Biochemist: The target is the sulfur acceptor for SufS cysteine desulfurase from Candidatus Karelsulcia muelleri: MKTLLKKEQRTLILLYYLKKKKILYNYLITLGNKINFYKPKFINKKNILNGCKSQLWLGFLYKKRKIYVFSYSNSILIMGFSFLITKIYSNNFPIDIINHKTSLSYNSLLSELFSYNRTNTIKFILNKIKQEALKYLI

The starting antibody Fv, numbered sequentially along each chain, is: VH: EVKLVESGGGLVQPGGSLKLSCAASGITFSDYSMSWVRQTPEKRLEWVAYINQDGSKKYYPDTVKGRFTISRDNAKNSLYLQMSSLRSEDTAMYYCARLDDPVVGFEVLDVWGAGTTVTVSS VL: DIQMTQSPSSLSASLGGKVTITCKASQDIYLIIAWYQHKPGKGPRLLIQYDAILEPDIPSRFTGSGSGRDYSFSISNLEPEDIAIYYCLQYVSLWTFGGGTQLEIK

This is the structural model for those sequences.
Amino acid sequence: MKTLLKKEQRTLILLYYLKKKKILYNYLITLGNKINFYKPKFINKKNILNGCKSQLWLGFLYKKRKIYVFSYSNSILIMGFSFLITKIYSNNFPIDIINHKTSLSYNSLLSELFSYNRTNTIKFILNKIKQEALKYLI
Amino acid sequence: EVKLVESGGGLVQPGGSLKLSCAASGITFSDYSMSWVRQTPEKRLEWVAYINQDGSKKYYPDTVKGRFTISRDNAKNSLYLQMSSLRSEDTAMYYCARLDDPVVGFEVLDVWGAGTTVTVSS
Amino acid sequence: DIQMTQSPSSLSASLGGKVTITCKASQDIYLIIAWYQHKPGKGPRLLIQYDAILEPDIPSRFTGSGSGRDYSFSISNLEPEDIAIYYCLQYVSLWTFGGGTQLEIK
């Protein structure tokens, strides 16, 4: 079983390697094109993340005491981004999501890998996921 | 320790049927997508079936589509491959394999069993 | 479908030496390639994923590199237990293996 911390660490190591090889955005676009979503039921005004340039929706499913996180965007690049982030947090117990702390070194690494706008989108996604997890604490 | 054990191989005539099984242990089986991969007598590896965690998605290459069916029983930690209309070119060592997706959306075959032999000859 | 052309089909090399195996994809695969070792009587063993990332407990004498459509796998300081068949795998779109390379040690 992979922990949330382990999934995050492995993902960041890979993203850094892809950045060094100068193919990070090609990889994200390829990933976004591979993800074949029907227009999901969570595409509505309540689930939209307000953004100036691209629309992004988050959906959540709570099953067997675990949270599953889904995303959709009409931007292929944002679809790739959001998939990576939601995949790290999906299939985890709410308490593990809430207790997870991203260190300052991970925040610095995110800034090294991504533009300012992309980094803010990632942080916003993380905040929404934690807000959702709080709803299932009992 | 993760362990995958295949069974159900044997000798079968062309046009026949055979069902392979794979018993998984040491993991939460329902958390993982699974595949069957075969090694031909010429030592080529060929992916032949994919099933996701809850069985809602199944994929096959054209070489076996319509003849092979992958299934899983998560309560029994078991994976299956139903093979029908078997041909001589289906003769191979069949491996059960676990897929790992380290949160980057592309699944690699990270754990394999030791295989079970299927021989299709007259 | 993505084709993987692996070369050579067989190799013979001396203990302590170095060998290199190549795979060429029919299209760009963005480092989404893995390398396997297969010995008789066992299942294939994953050595490397994402071009160059070693699996746990795999010695650093196994290396991968490449870009675009062209990828290499090398074994340095060859040991007797390295006698095996080696395969590349693309996993960007479904799963396609290279034809395999039999390594023998003289």

Structural biologist: Every structure and effect on binding here is computed, not measured.

Biochemist: Would VL W95P strengthen the grip on the target?

Structural biologist: No, the predicted grip is far weaker. VL W95, in CDR-L3, has no steady target contact and the mutant has no reliable pose, so contacts don't explain the loss.

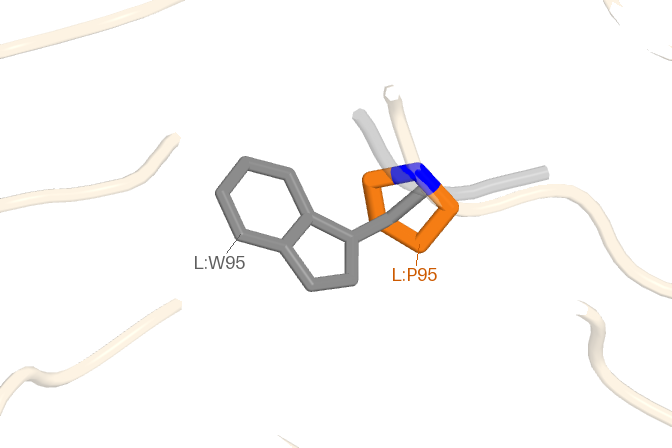
VL W95P, with the old side chain gray and the new one orange; target residues, blue in other close-ups, are too distant to draw. The close-ups each come from a single predicted structure, whose polar contacts are dashed; the discussion ignores those that don't recur across predictions.

Biochemist: How does VL Y30D compare with the starting design?

Structural biologist: It falls far short in predicted affinity. The CDR-L1 tyrosine rests against target N26 and T30, while the mutant cannot be placed confidently. A carboxylate may suit that uncharged patch poorly.

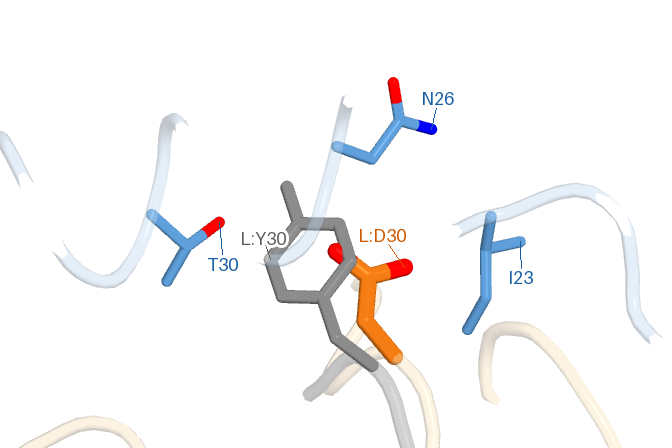
VL Y30D with target I23, N26 and T30.

Biochemist: Does VH D100M bind more tightly?

Structural biologist: Yes, by prediction, and it becomes the incumbent. This CDR-H3 position gives up a salt bridge to target K2, and methionine finds no steady partner. The gain probably comes from a shifted pose, in which VH D31 hydrogen-bonds to target Y68, VL Y50 does so to target Y27, and VL E55 pairs with target R10.

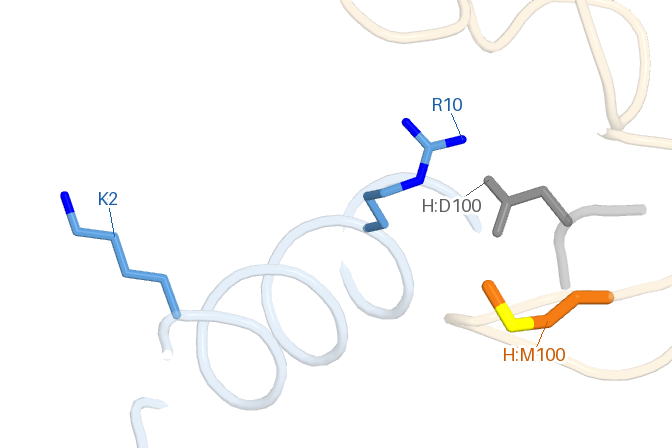
VH D100M with target K2 and R10.

Biochemist: How does VH D31L + VH N52D + VH S56A + VL Y50L alter the interaction?

Structural biologist: The modelled interaction is greatly diminished, with no dependable pose. The original residues all make hydrogen bonds: VH D31 to target Y68 and N91, VH N52 to the backbone of target Y38 and K39, VH S56 to that of target K41, and VL Y50 to target Y27. Losing these could matter, but no swap can be singled out.

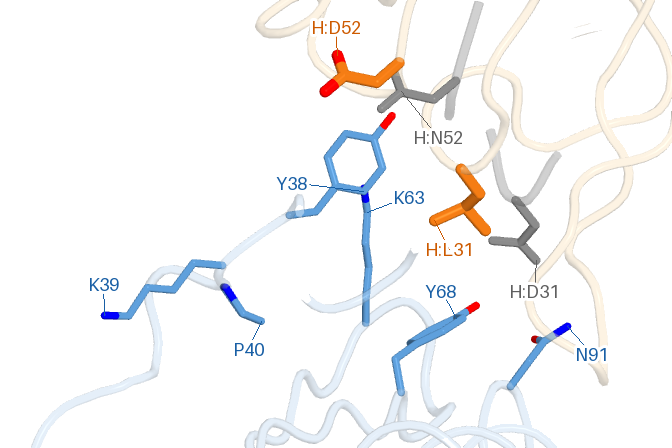
VH D31L and VH N52D with target Y38, K39, Y68 and N91.

Biochemist: What does VL E55Q do?

Structural biologist: It loosens the predicted interaction. Neutral glutamine loses this CDR-L2 residue's salt bridge to target R10, and the hydrogen bonds to target Y68 and Y27 go too. New contacts with target K21 and K34 apparently don't compensate.

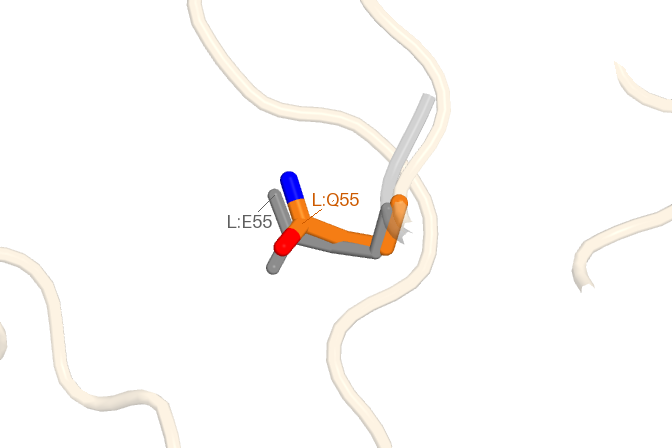
VL E55Q, the old binder laid onto the new pose, with no target residue close enough to draw.

Biochemist: Would VL A52G strengthen the grip?

Structural biologist: No, the computed grip weakens sharply and the pose becomes uncertain. The CDR-L2 alanine's methyl lies against target Y17. Glycine removes it and may make the loop floppier.

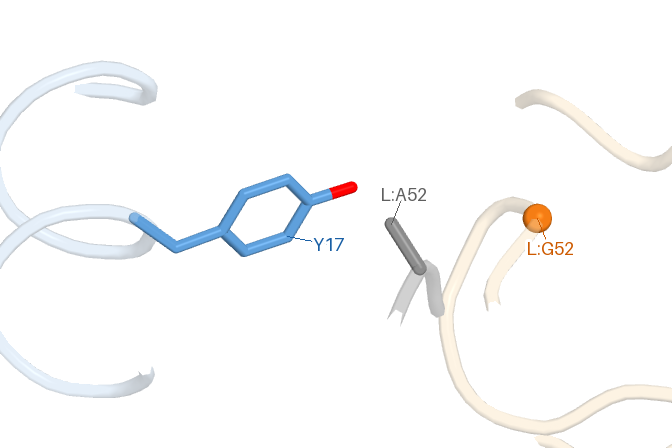
VL A52G with target Y17.

Biochemist: How does VH P102A compare with the incumbent?

Structural biologist: It falls well below it in predicted affinity. The proline has no steady contact, alanine only grazes target K87, and VH D31 loses its bond to target Y68. Proline may help shape CDR-H3 in this pose.

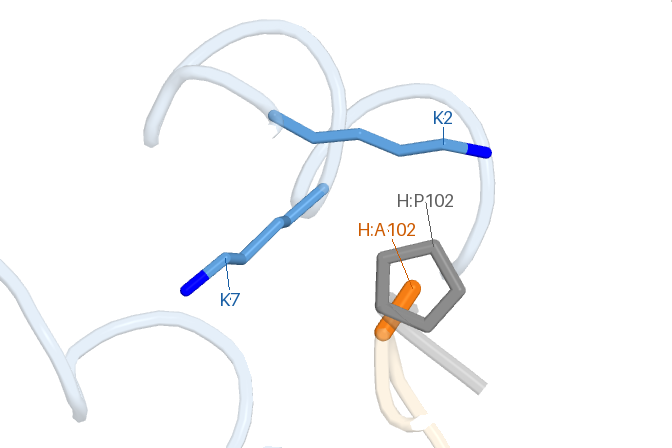
VH P102A with target K2 and K7.

Biochemist: Does VL Y30R + VL L31I + VL D51E + VL A52K bind more tightly?

Structural biologist: No, predicted binding is far weaker, with no credible pose. In the incumbent, VL Y30 touches target N26, VL L31 nestles against target Y17, K21 and I23, and VL D51 and VL A52 also meet Y17, the aspartate by a hydrogen bond. Reshaped or longer side chains may crowd that tyrosine, though blame can't be apportioned.

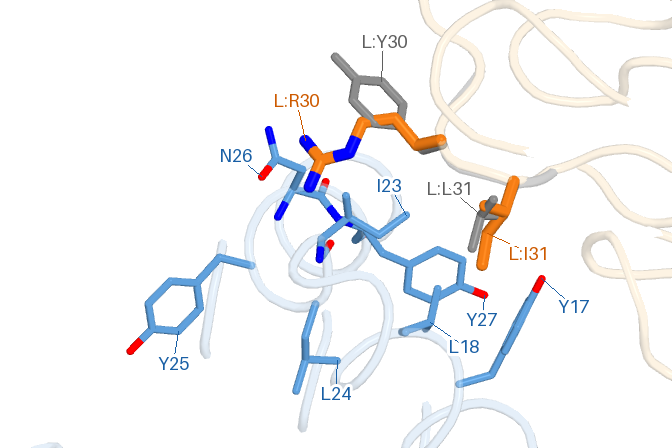
VL Y30R and VL L31I, laid onto the earlier pose, with target Y17, I23, N26 and Y27.

Biochemist: How does VH D31R alter the interaction?

Structural biologist: It is greatly diminished in the model. The CDR-H1 aspartate hydrogen-bonds to target Y68 and N91, whereas arginine sits near target K7 and K66, which probably repel it. The hydrogen bond to target Y27 and salt bridge to target R10 also vanish.

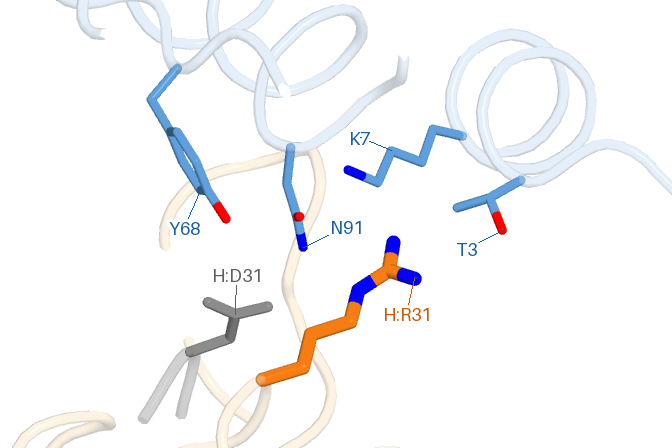
VH D31R with target K7, Y68 and N91.

Biochemist: What does VH Y59E + VH V103D + VL P56Q + VL V92Y do?

Structural biologist: It loosens predicted binding severely, leaving no trustworthy pose. VH Y59 lies against target F37 and bonds to its backbone, and VH V103 leans on target K7. VL P56 only brushes target R10, as VL V92 does target T30 and K34. Trading packing residues for acids may be costly, but the effects are inseparable.

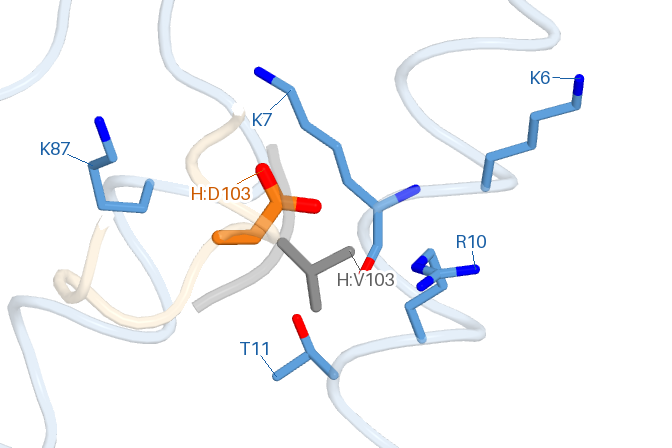
VH V103D with target K6, K7, R10, T11 and K87.

Biochemist: Would VH Y59K + VH D101N + VL Y30N + VL S93N strengthen the grip?

Structural biologist: No, the expected grip is far weaker, and the pose is unresolved. VH Y59 engages target F37 and VL Y30 meets target N26, while the other positions lack steady contacts. Losing the ring against F37 is one possible cause.

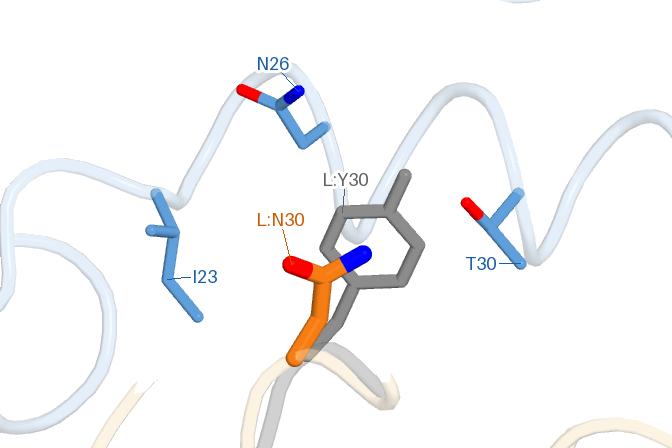
VL Y30N, laid onto the earlier pose, with target I23, N26 and T30.

Biochemist: How does VH V104P compare?

Structural biologist: Its predicted affinity is far below the incumbent's. This CDR-H3 valine contacts target T11 and L14; proline meets target L84 and K87 instead. The pose moves, breaking the links to target Y68 and R10. Proline's constrained backbone, which lacks an amide hydrogen, may fit badly here.

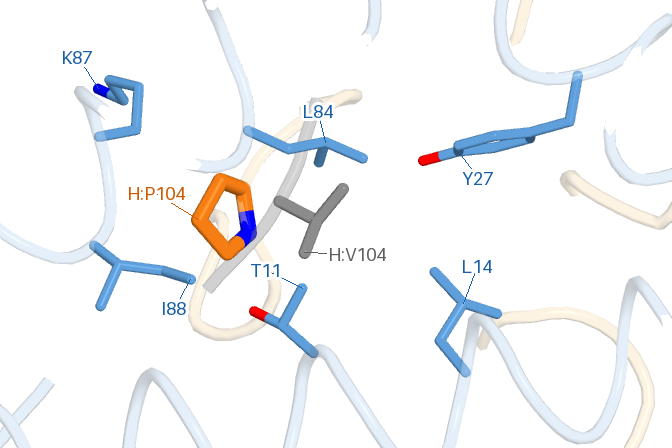
VH V104P with target T11, L14, L84 and K87.

Biochemist: Does VL Y30N alone bind more tightly?

Structural biologist: Yes, it is predicted to, and joins VH D100M in the incumbent. Where tyrosine presses on target N26, asparagine just skims target I23 and N26. Meanwhile VH Q53 gains packing with target P40, and VH F106 with target I35 and Y38. A smaller, neutral residue may let VH settle closer.

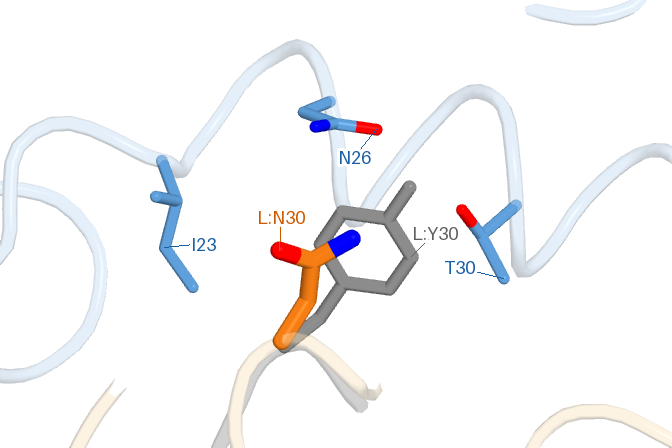
VL Y30N with target I23, N26 and T30.

Biochemist: How does VH P102D alter the interaction?

Structural biologist: The computed interaction is much diminished. Proline grazes target Y68, while aspartate forms a salt bridge with target R10. But the pose shifts, separating VH D31 from target K63, and VH Y50 and VH N52 from target Y38. New CDR-H3 packing on target L84, Y27 and T30 seemingly can't repay that.

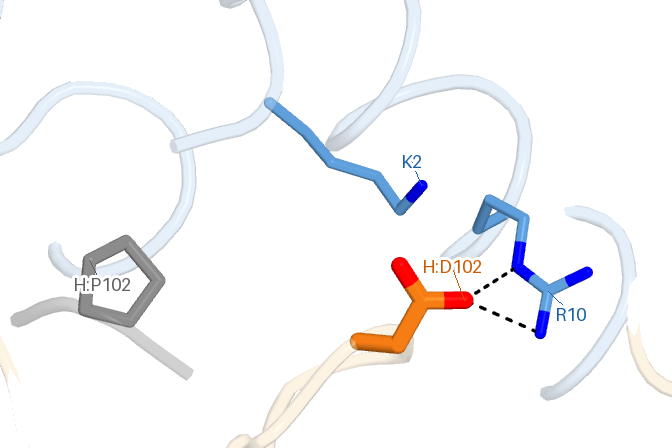
VH P102D, the old binder laid onto the new pose, with target K2 and R10.

Biochemist: What does VL E55Q do in this incumbent?

Structural biologist: It loosens predicted binding, this time greatly. The salt bridge to target R10 disappears again, and the pose slides off target K63 and Y38, despite new contacts with target Y27 and T30. Losses in both backgrounds suggest the charge matters.

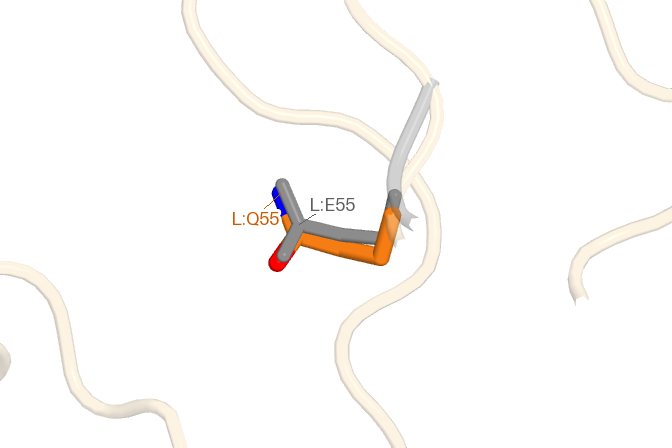
VL E55Q, the old binder laid onto the new pose, with no target residue near enough to show.

Biochemist: Would VH M100D + VH P102D + VL N30K + VL W95P strengthen the grip?

Structural biologist: Yes, the predicted grip strengthens, making this the incumbent. VH D102 trades proline's light touch on target Y68 for a salt bridge with target K6, and VL K30 lies along target N26 and T30. VL P95 gives up tryptophan's packing on target Y38, and VH position 100 has no steady contact either way.

The shifted pose releases target K63, but VH V103 gains target R10 and L14, and VH D31 bonds to target N91. VH P102D and VL W95P each lost alone, so context seems decisive, and no single swap earns the credit.

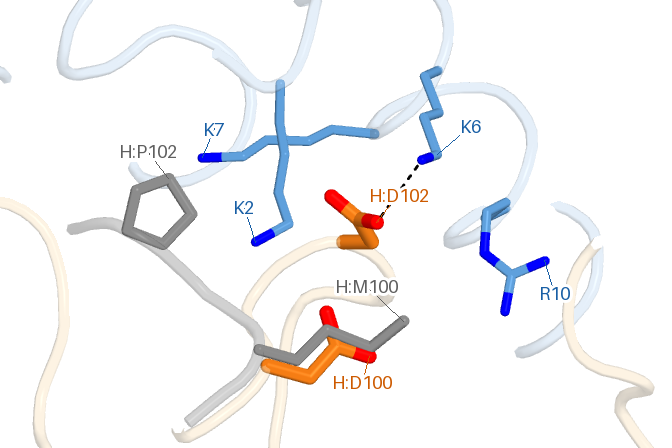
VH P102D and VH M100D, the old binder laid onto the new pose, with target K2, K6, K7 and R10.

Biochemist: Which design is best overall?

Structural biologist: That last mutant, with a confidently modelled interface and far better predicted binding than the start. With VH D100 restored, it carries VH P102D + VL Y30K + VL W95P: VH: EVKLVESGGGLVQPGGSLKLSCAASGITFSDYSMSWVRQTPEKRLEWVAYINQDGSKKYYPDTVKGRFTISRDNAKNSLYLQMSSLRSEDTAMYYCARLDDDVVGFEVLDVWGAGTTVTVSS VL: DIQMTQSPSSLSASLGGKVTITCKASQDIKLIIAWYQHKPGKGPRLLIQYDAILEPDIPSRFTGSGSGRDYSFSISNLEPEDIAIYYCLQYVSLPTFGGGTQLEIK

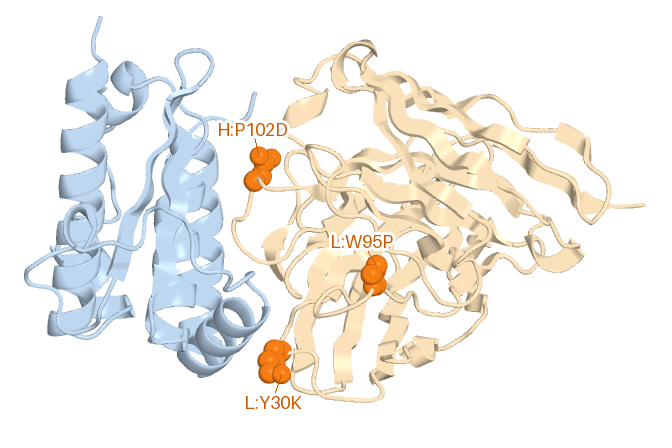
The final complex, target pale blue and binder pale orange, with side chains that differ from the start as orange spheres.

Biochemist: What does this target want from a binder?

Structural biologist: The predictions favor acids facing its basic helical residues: VL E55 for target R10 and, in the final pose, VH D101 and VH D102 for target K7 and K6. VH D31 supplies a hydrogen bond to target N91.

They also favor nonpolar packing alongside, with VH V103 on target L14, VH V104 on target F83, L84 and I88, and VH F106 on target Y27 and L31. VL L31, VL D51 and VL A52 surround target Y17, and VL Y50 hydrogen-bonds to target Y27. VL position 30 takes asparagine or, in the final combination, lysine.

They argue against arginine at VH 31, proline at VH 104, aspartate at VL 30, glycine at VL 52 and neutralizing VL E55. Swaps at VH 100, VH 102 and VL 95 are best judged together with their surroundings and the pose they produce.